Scientist: The target is an MGMT family protein from Thermoprotei: MAEIIYALVQLIPLGFVTTYGEIAKVLGLSPRYVGKVLSTNRKPIVIPCHRVIMSNRDIGSYTINERKSRYFKRRLLELENVKFTSKGKVSKECIIKLFDVFGG

The starting nanobody, numbered sequentially, is: QVQLVESGGGLVRPGGSLRLSCAASGSNFIINRMGWYRQAPGKQRELVARISFFGGTNYADSVKGRFTISRDNAKNAVYLQMNSLKPEDTAVYYCNAELVTYLRREYWGQGTQVTVSS

Here is the predicted structure of the unmutated complex.
Amino acid sequence: MAEIIYALVQLIPLGFVTTYGEIAKVLGLSPRYVGKVLSTNRKPIVIPCHRVIMSNRDIGSYTINERKSRYFKRRLLELENVKFTSKGKVSKECIIKLFDVFGG
Amino acid sequence: QVQLVESGGGLVRPGGSLRLSCAASGSNFIINRMGWYRQAPGKQRELVARISFFGGTNYADSVKGRFTISRDNAKNAVYLQMNSLKPEDTAVYYCNAELVTYLRREYWGQGTQVTVSS
């Protein structure tokens, strides 16, 4: 199951993100379980779990070198040209409705 | 941001065929659904055919069996093959596209005229 979650995350193209809820809907899982699996990712960047955010468009936490850093996640998304609103949320234009693409 | 350009319309006799094309251009976009709508004089715009990212199709009852929609994701293009054309198919045909993202924005082409007349 973890490998399927990782494979799906690798389909998120540069400059875009999706949510834990979208992945969960595609795979018939809970968003909490998806978050747990992604937090154990030992190959950050190669498996781009930084491209997975919360459903309220908050970027959430990101673990690298066993340390959590919202700042690093934000900076990485900015380097990928992901756009943010003035309130620090990811812009809707960058968030993929993954279930609508695969389920629809 | 995204521009849709249609081509392939024209004048054709009943029973004839036409092929419409629509290409999307712009930057930093991914299209989920593309389709064709049409509007005849004095009528409301109606769906003709729609195709999803992975190829699922939906057709208006009036065109089933005569029209075929297809897409080329690499070219961001959608095509409508129209066979066995009838005078009631006369309309302006519009290309439509929806993005994959939560930005709920539809994009429309300028339209291309299809006229079916003897």
């Amino acid at each position: 199951m973890a490998e399927i979650i990782y494979a799906l995350v690798q389909l998120i193209p540069l400059g875009f993100v999706t949510t834990y809820g979208e992945i969960a809907k595609v795979l018939g899982l809970s968003p909490r379980y998806v978050g747990k699996v992604l937090s154990t990712n030992r190959k950050p960047i190669v498996i781009p779990c930084h491209r997975v955010i919360m459903s309220n468009r908050d970027i959430g936490s990101y673990t690298i070198n066993e340390r959590k850093s919202r700042y690093f996640k934000r900076r990485l998304l900015e380097l990928e040209n992901v756009k943010f609103t003035s309130k620090g949320k990811v812009s809707k234009e960058c968030i993929i409705k993954l279930f609508d693409v695969f389920g629809g | 941001q995204v521009q849709l350009v249609e081509s392939g319309g024209g004048l054709v006799r009943p029973g004839g065929s036409l092929r419409l094309s629509c290409a999307a251009s712009g930057s930093n976009f991914i299209i989920n659904r593309m389709g064709w709508y049409r509007q005849a004089p004095g009528k409301q715009r109606e769906l003709v055919a729609r195709i999803s990212f992975f190829g699922g199709t939906n057709y208006a009852d009036s065109v089933k069996g005569r029209f075929t929609i297809s897409r080329d994701n690499a070219k961001n293009a959608v095509y409508l093959q129209m066979n066995s054309l009838k005078p009631e198919d006369t309309a302006v045909y519009y290309c439509n596209a929806e993005l994959v993202t939560y930005l709920r924005r539809e994009y429309w082409g300028q339209g291309t005229q299809v006229t079916v007349s003897s």

Colleague: All structures and outcomes here are computed, so experiments could show different effects on binding.

Scientist: The first trial combines F53→Y in CDR2 with Y102→T in CDR3. What do the original residues touch?

Colleague: The binder's F53 rests on target V101. Its Y102 hydrogen-bonds to target E22, lies against K92, I95, I96 and K97, and makes backbone hydrogen bonds with K92 and I95. The pair is predicted to be strongly deleterious, with no reliable binding pose. Threonine probably cannot cover the same surface, though either mutation could be responsible. The starting sequence remains the working design.

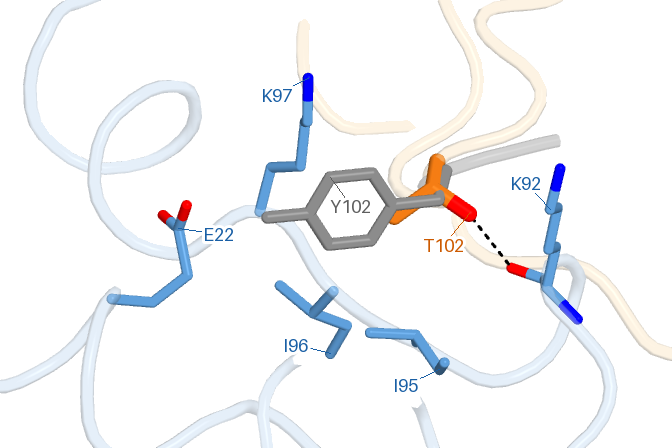
Y102→T near target E22, K92 and I95 to K97, with the old side chain gray, the new one orange and target residues blue. Dashes in these pictures mark polar contacts in a single prediction; a bond that most other predictions lack is treated as absent in the text.

Scientist: What about T101→Q in CDR3?

Colleague: The binder's T101 nestles against target F16, E93 and I95. The variant ranks far worse and cannot be placed with confidence. Glutamine's long, polar side chain may fit poorly in a partly hydrophobic spot that suits compact threonine.

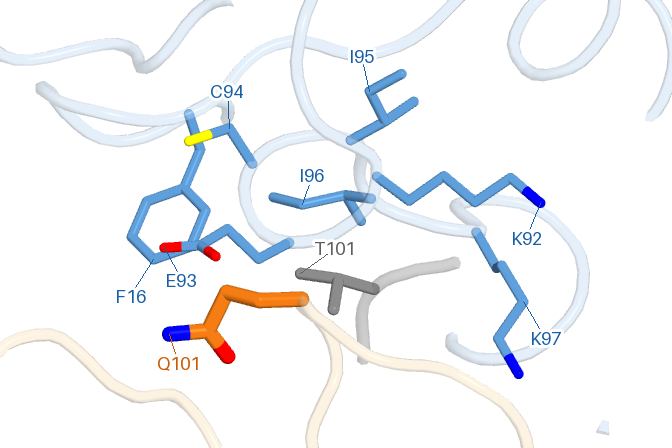
T101→Q, laid onto the earlier pose, with target F16 and K92 to K97.

Scientist: How do N28→D and N32→S fare together in CDR1?

Colleague: The binder's N28 grazes target F16, while N32 hydrogen-bonds to target D100 and touches V101. This variant comes out behind in the prediction. The pose shifts, leaving D28 brushing target P13 and S32 without a lasting partner. Binder I31 and L103 gain contacts, but I30 leaves target F16 and R33 loses its salt bridge to target D100. Those losses may outweigh the gains.

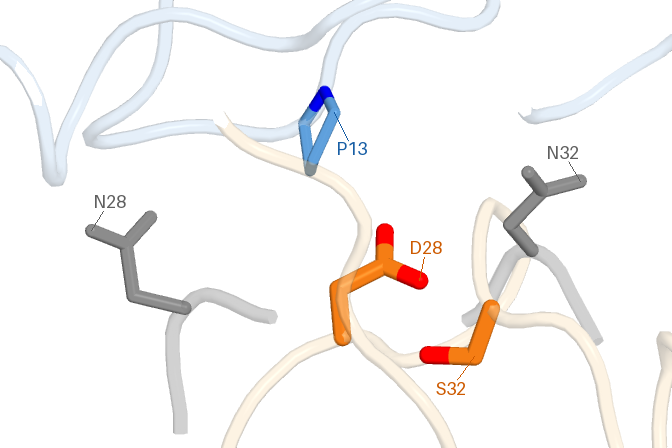
N28→D and N32→S near target P13, with the old binder laid onto the new pose.

Scientist: And Y102→F?

Colleague: That removes only the hydroxyl from the tyrosine that bonds to target E22 and lies along K92 and I95 to K97. It is expected to be a much weaker binder, and no dependable pose emerges. An aromatic ring here may need a polar group to suit its charged surroundings.

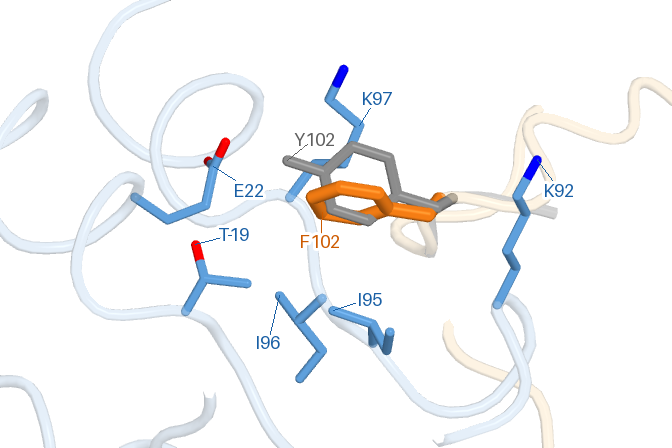
Y102→F with target T19, E22, K92 and I95 to K97.

Scientist: What happens with F53→V?

Colleague: This CDR2 ring leans on target V101, and replacing it ranks worse. Valine keeps the contact, but the pose moves: binder N32 loses target D100 and V101, and I31 replaces I30 against target F16. The larger ring may help set the binder's angle.

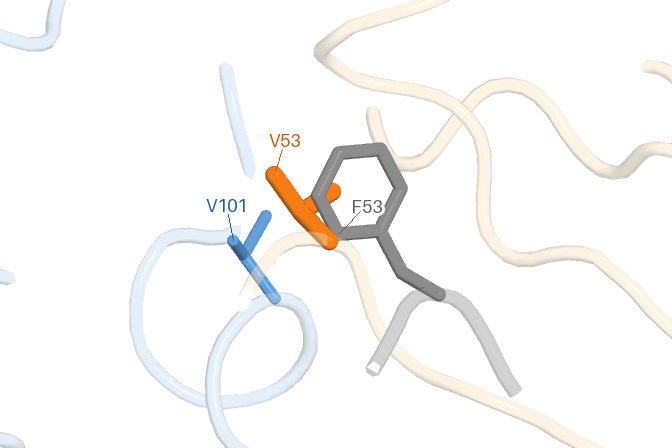
F53→V beside target V101.

Scientist: Take V100→L with R105→P, both in CDR3.

Colleague: The binder's V100 touches target I96 and V101 and shares a backbone hydrogen bond with K97, while R105 has no consistent contact. The variant falls far behind in the prediction, without a trustworthy pose. Leucine might crowd the backbone pairing, or proline might distort the loop.

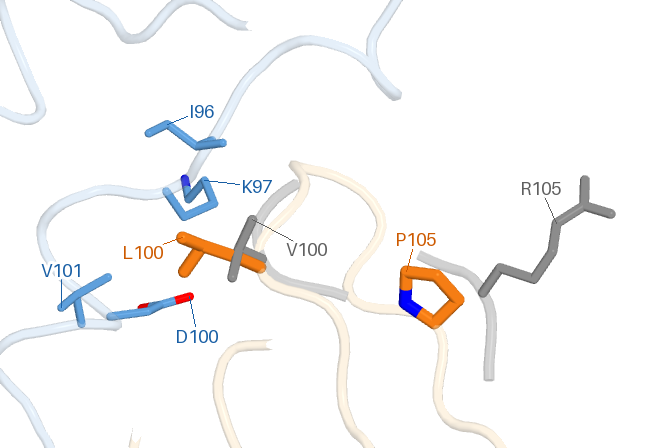
V100→L and R105→P with target I96, K97, D100 and V101.

Scientist: What about Y102→E with L103→P?

Colleague: The binder's Y102 spans target E22, K92 and I95 to K97. Its neighbor L103 touches target E93 and bonds to K92 through the backbone. The combination ranks far worse, and its placement is uncertain. Proline lacks an amide hydrogen and restricts the backbone, which could upset that pairing, although losing tyrosine may also contribute.

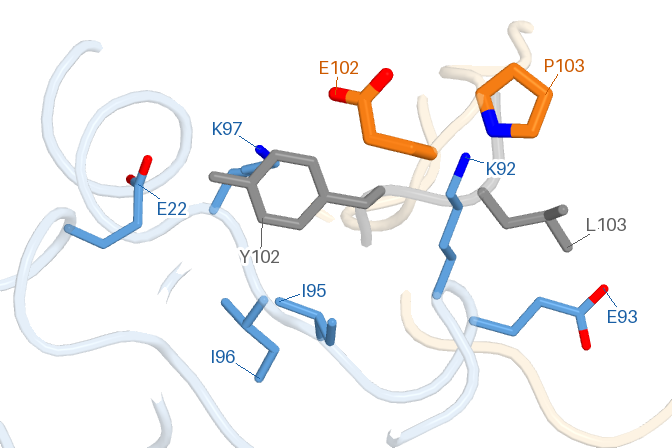
Y102→E and L103→P with target E22, K92, E93 and I95 to K97.

Scientist: How does T101→Y do?

Colleague: It puts a large ring where threonine meets target F16, E93 and I95. The mutation is predicted to be severely deleterious, leaving no credible pose. There may simply be too little room.

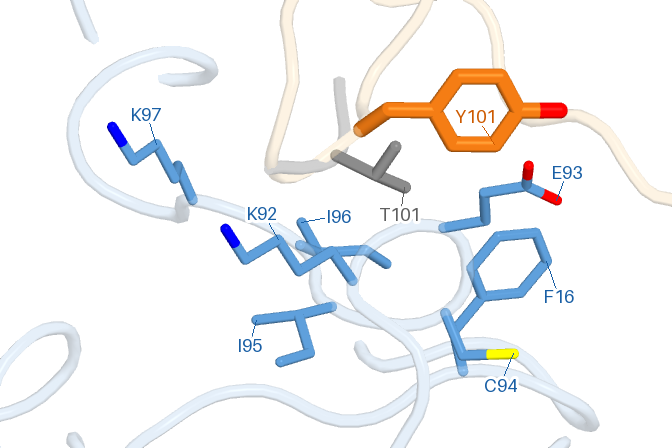
T101→Y with target F16 and K92 to K97.

Scientist: And T101→I together with L103→P?

Colleague: Both original residues touch target E93, with T101 also against F16 and I95, and L103 bonded to the K92 backbone. A much weaker binder is expected, with no well-defined placement. Isoleucine keeps threonine's branching but adds bulk and drops the hydroxyl. With proline alongside, its own effect is unknown.

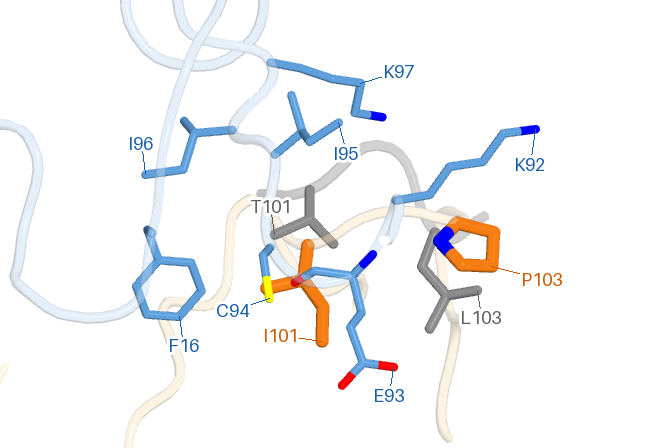
T101→I and L103→P, laid onto the earlier pose, with target F16 and K92 to K97.

Scientist: What does Y102→W do?

Colleague: It enlarges the ring that bonds to target E22 and covers K92 and I95 to K97. It ranks worse. Tryptophan keeps the E22 and backbone hydrogen bonds and reaches target T19, S55 and R57, but loses I96. Binder N32 and R33 also lose their bonds to target D100, so the added local contact may come at a cost elsewhere.

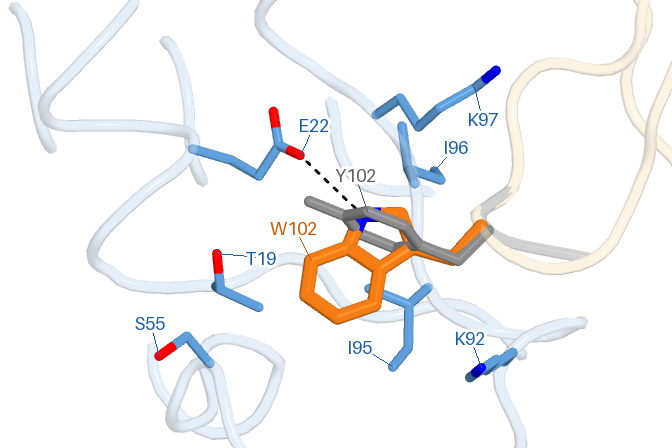
Y102→W with target T19, E22, S55, K92 and I95 to K97.

Scientist: Now consider Y102→E with L103→D.

Colleague: Again, the tyrosine contacts target E22, K92 and I95 to K97, and the leucine contacts K92 and E93. This pair comes out ahead in the prediction and becomes the working design. Binder E102 keeps both backbone hydrogen bonds and lies against target K92, I95 and K97, while D103 touches K92 and E93. Binder I30 gains target P13, though the bonds to E22 and D100 disappear and binder R104 approaches the like-charged K97. The two acids plausibly suit the target's lysines, although neither shows a salt bridge.

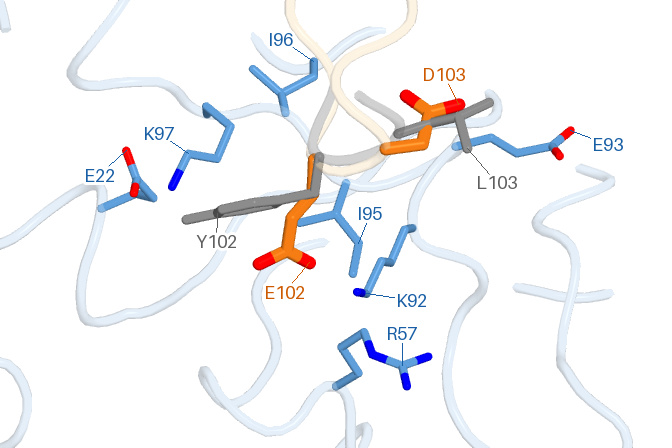
Y102→E and L103→D with target E22, R57, K92, E93 and I95 to K97.

Scientist: From that design, what about T101→S?

Colleague: The binder's T101 now touches target I96 as well as F16, E93 and I95. Serine ranks far worse and yields no reliable pose. It retains the hydroxyl but lacks the methyl, suggesting that this spot needs filling as well as not overfilling.

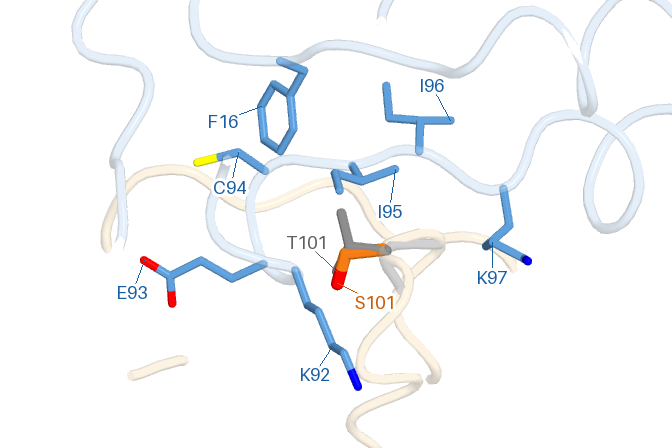
T101→S with target F16 and K92 to K97.

Scientist: How about V100→P and D103→P?

Colleague: The binder's V100 pairs with the target K97 backbone and touches I96 and V101, while D103 sits against K92 and E93. Together the mutations are predicted to be highly deleterious, and the complex is left unresolved. Two prolines probably interfere with the backbone shape and hydrogen bonding of this stretch.

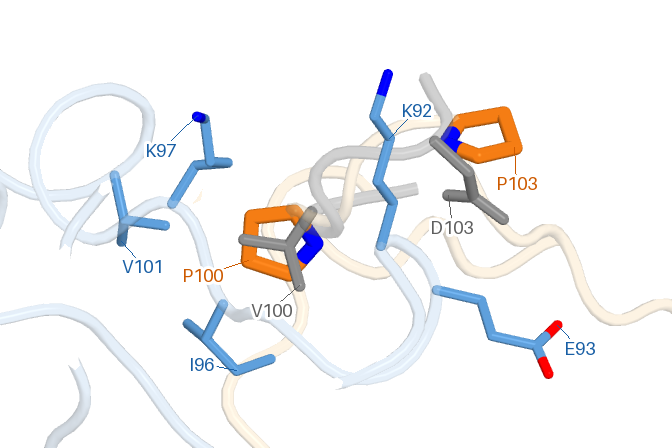
V100→P and D103→P with target K92, E93, I96, K97 and V101.

Scientist: And D103→L alone?

Colleague: That restores the starting leucine where aspartate meets target K92 and E93. The prediction puts it far behind, with no convincing pose. Since this variant is just the starting design plus Y102→E, glutamate alone does not account for the earlier gain. It appears to depend on aspartate beside it, perhaps through attraction to target K92.

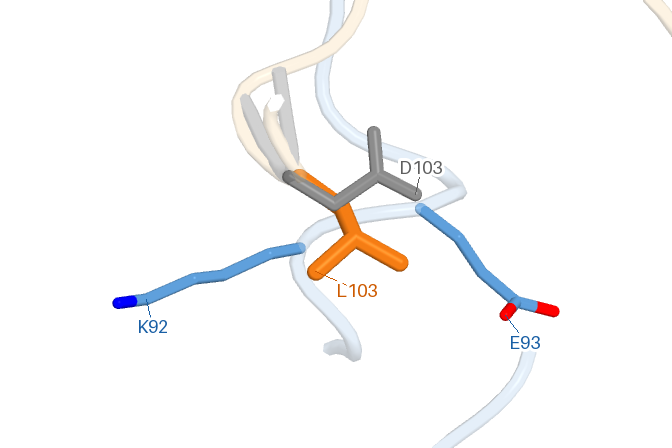
D103→L with target K92 and E93.

Scientist: What about D103→M with R105→Q?

Colleague: The binder's D103 contacts target K92 and E93, and R105 only skims E93. This is expected to be a weaker binder. Methionine keeps both contacts and adds a backbone hydrogen bond to K92, while Q105 still skims E93. Binder N28 gains target F16, and T101 loses I96. Removing the acid may matter, but the two mutations cannot be separated.

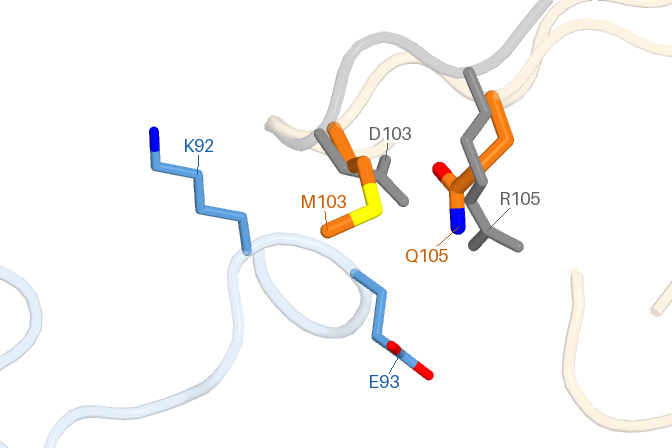
D103→M and R105→Q with target K92 and E93.

Scientist: How does F29→V in CDR1 fare with E102→G?

Colleague: The binder's F29 hardly reaches target F16, whereas E102 lies against K92, I95 and K97, with backbone bonds to the first two. The pair ranks much worse and has no dependable placement. Glycine removes the side chain and may loosen the loop, while F29→V could disturb CDR1's own structure.

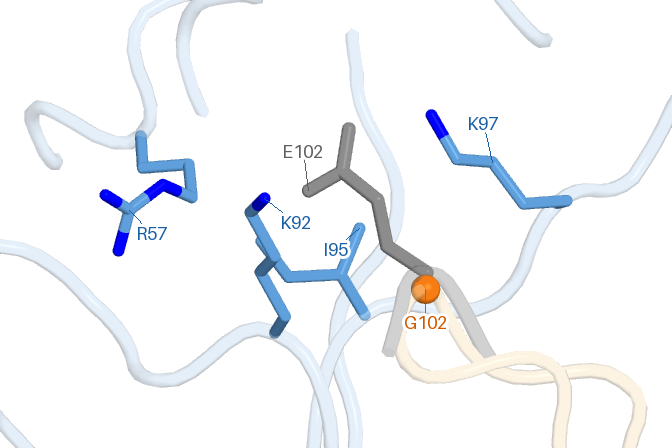
E102→G with target R57, K92, I95 and K97.

Scientist: And F54→V with T101→N?

Colleague: In CDR2, F54 rests against target V101 and F102, and in CDR3, T101 fits among target F16, E93, I95 and I96. The predicted effect is strongly deleterious, with the pose uncertain. Both mutations reduce nonpolar surface facing hydrophobic residues, so either could be the cause.

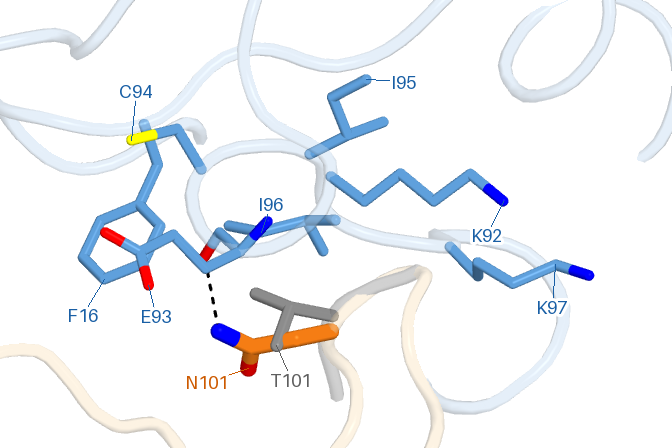
T101→N with target F16 and K92 to K97.

Scientist: What does N32→F do in CDR1?

Colleague: In the working design, N32 only brushes target D100 and V101. The mutation is predicted to be beneficial and is carried forward. The phenylalanine itself makes no persistent target contact. Instead, binder I30 moves from target F16 to L11 and V101, and I31 takes up F16, while binder F53 and V100 each lose a hydrophobic contact. The ring may reshape CDR1, but the contacts do not fully explain the gain.

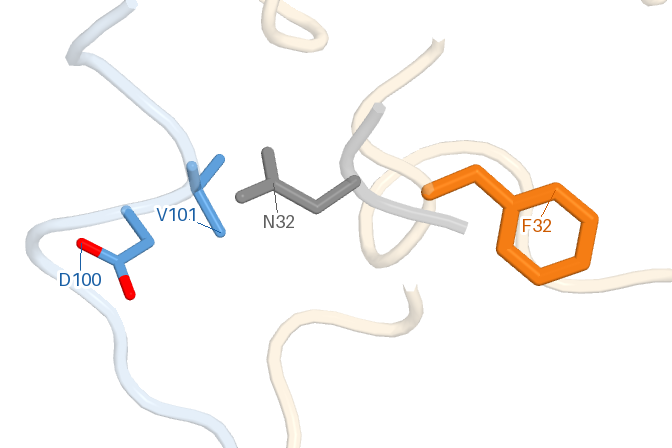
N32→F with target D100 and V101.

Scientist: What about G56→A in CDR2?

Colleague: The glycine lightly touches target F102, G103 and G104 at the chain's end. The mutation is predicted to be neutral and is not kept. Alanine settles against G103, but binder S52 and F54 lose hydrogen bonds to the target backbone at G103 and V101, respectively. These effects may cancel.

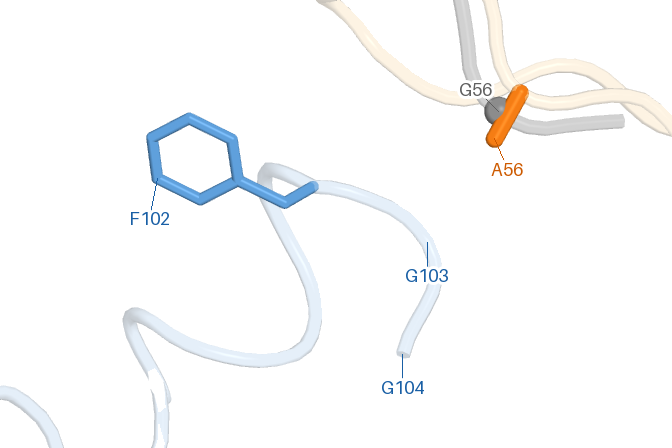
G56→A with target F102, G103 and G104.

Scientist: Which design is best overall?

Colleague: The one carrying N32→F, Y102→E and L103→D. It ranks far better than the start, with moderate confidence in its predicted interface.

Its sequence is: QVQLVESGGGLVRPGGSLRLSCAASGSNFIIFRMGWYRQAPGKQRELVARISFFGGTNYADSVKGRFTISRDNAKNAVYLQMNSLKPEDTAVYYCNAELVTEDRREYWGQGTQVTVSS

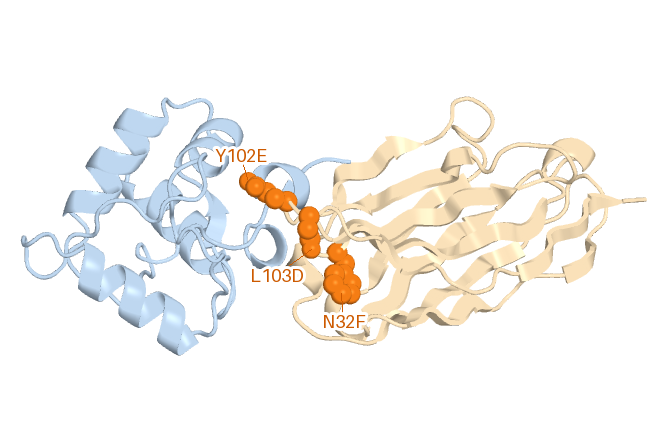
The final complex, with the target pale blue, the binder pale orange and the changed side chains as orange spheres.

Scientist: So what does this target want from a binder?

Colleague: The predictions favor a CDR3 whose positions 100 and 102 form backbone hydrogen bonds with target K92, I95 and K97. Between them, position 101 prefers threonine against target F16, E93, I95 and I96, with both smaller and larger replacements ranking far worse. Near the target's lysines, binder E102 and D103 are favored as a pair.

Around that core, the favored design places I30 and I31 against the target's hydrophobic L11, P13, F16, I96 and V101, perhaps helped indirectly by F32. It keeps binder R33 in a salt bridge with target D100, aromatic rings at 53 and 54 near target V101 and F102, and hydrogen bonds from R50 and S52 to the target's terminal backbone.

The predictions argue against replacing T101, shrinking F53 or putting leucine beside E102. CDR3 prolines also look unfavorable, though they only appear alongside other mutations. Added contacts alone are a poor guide, since W102 touches more of the target than tyrosine and still ranks worse.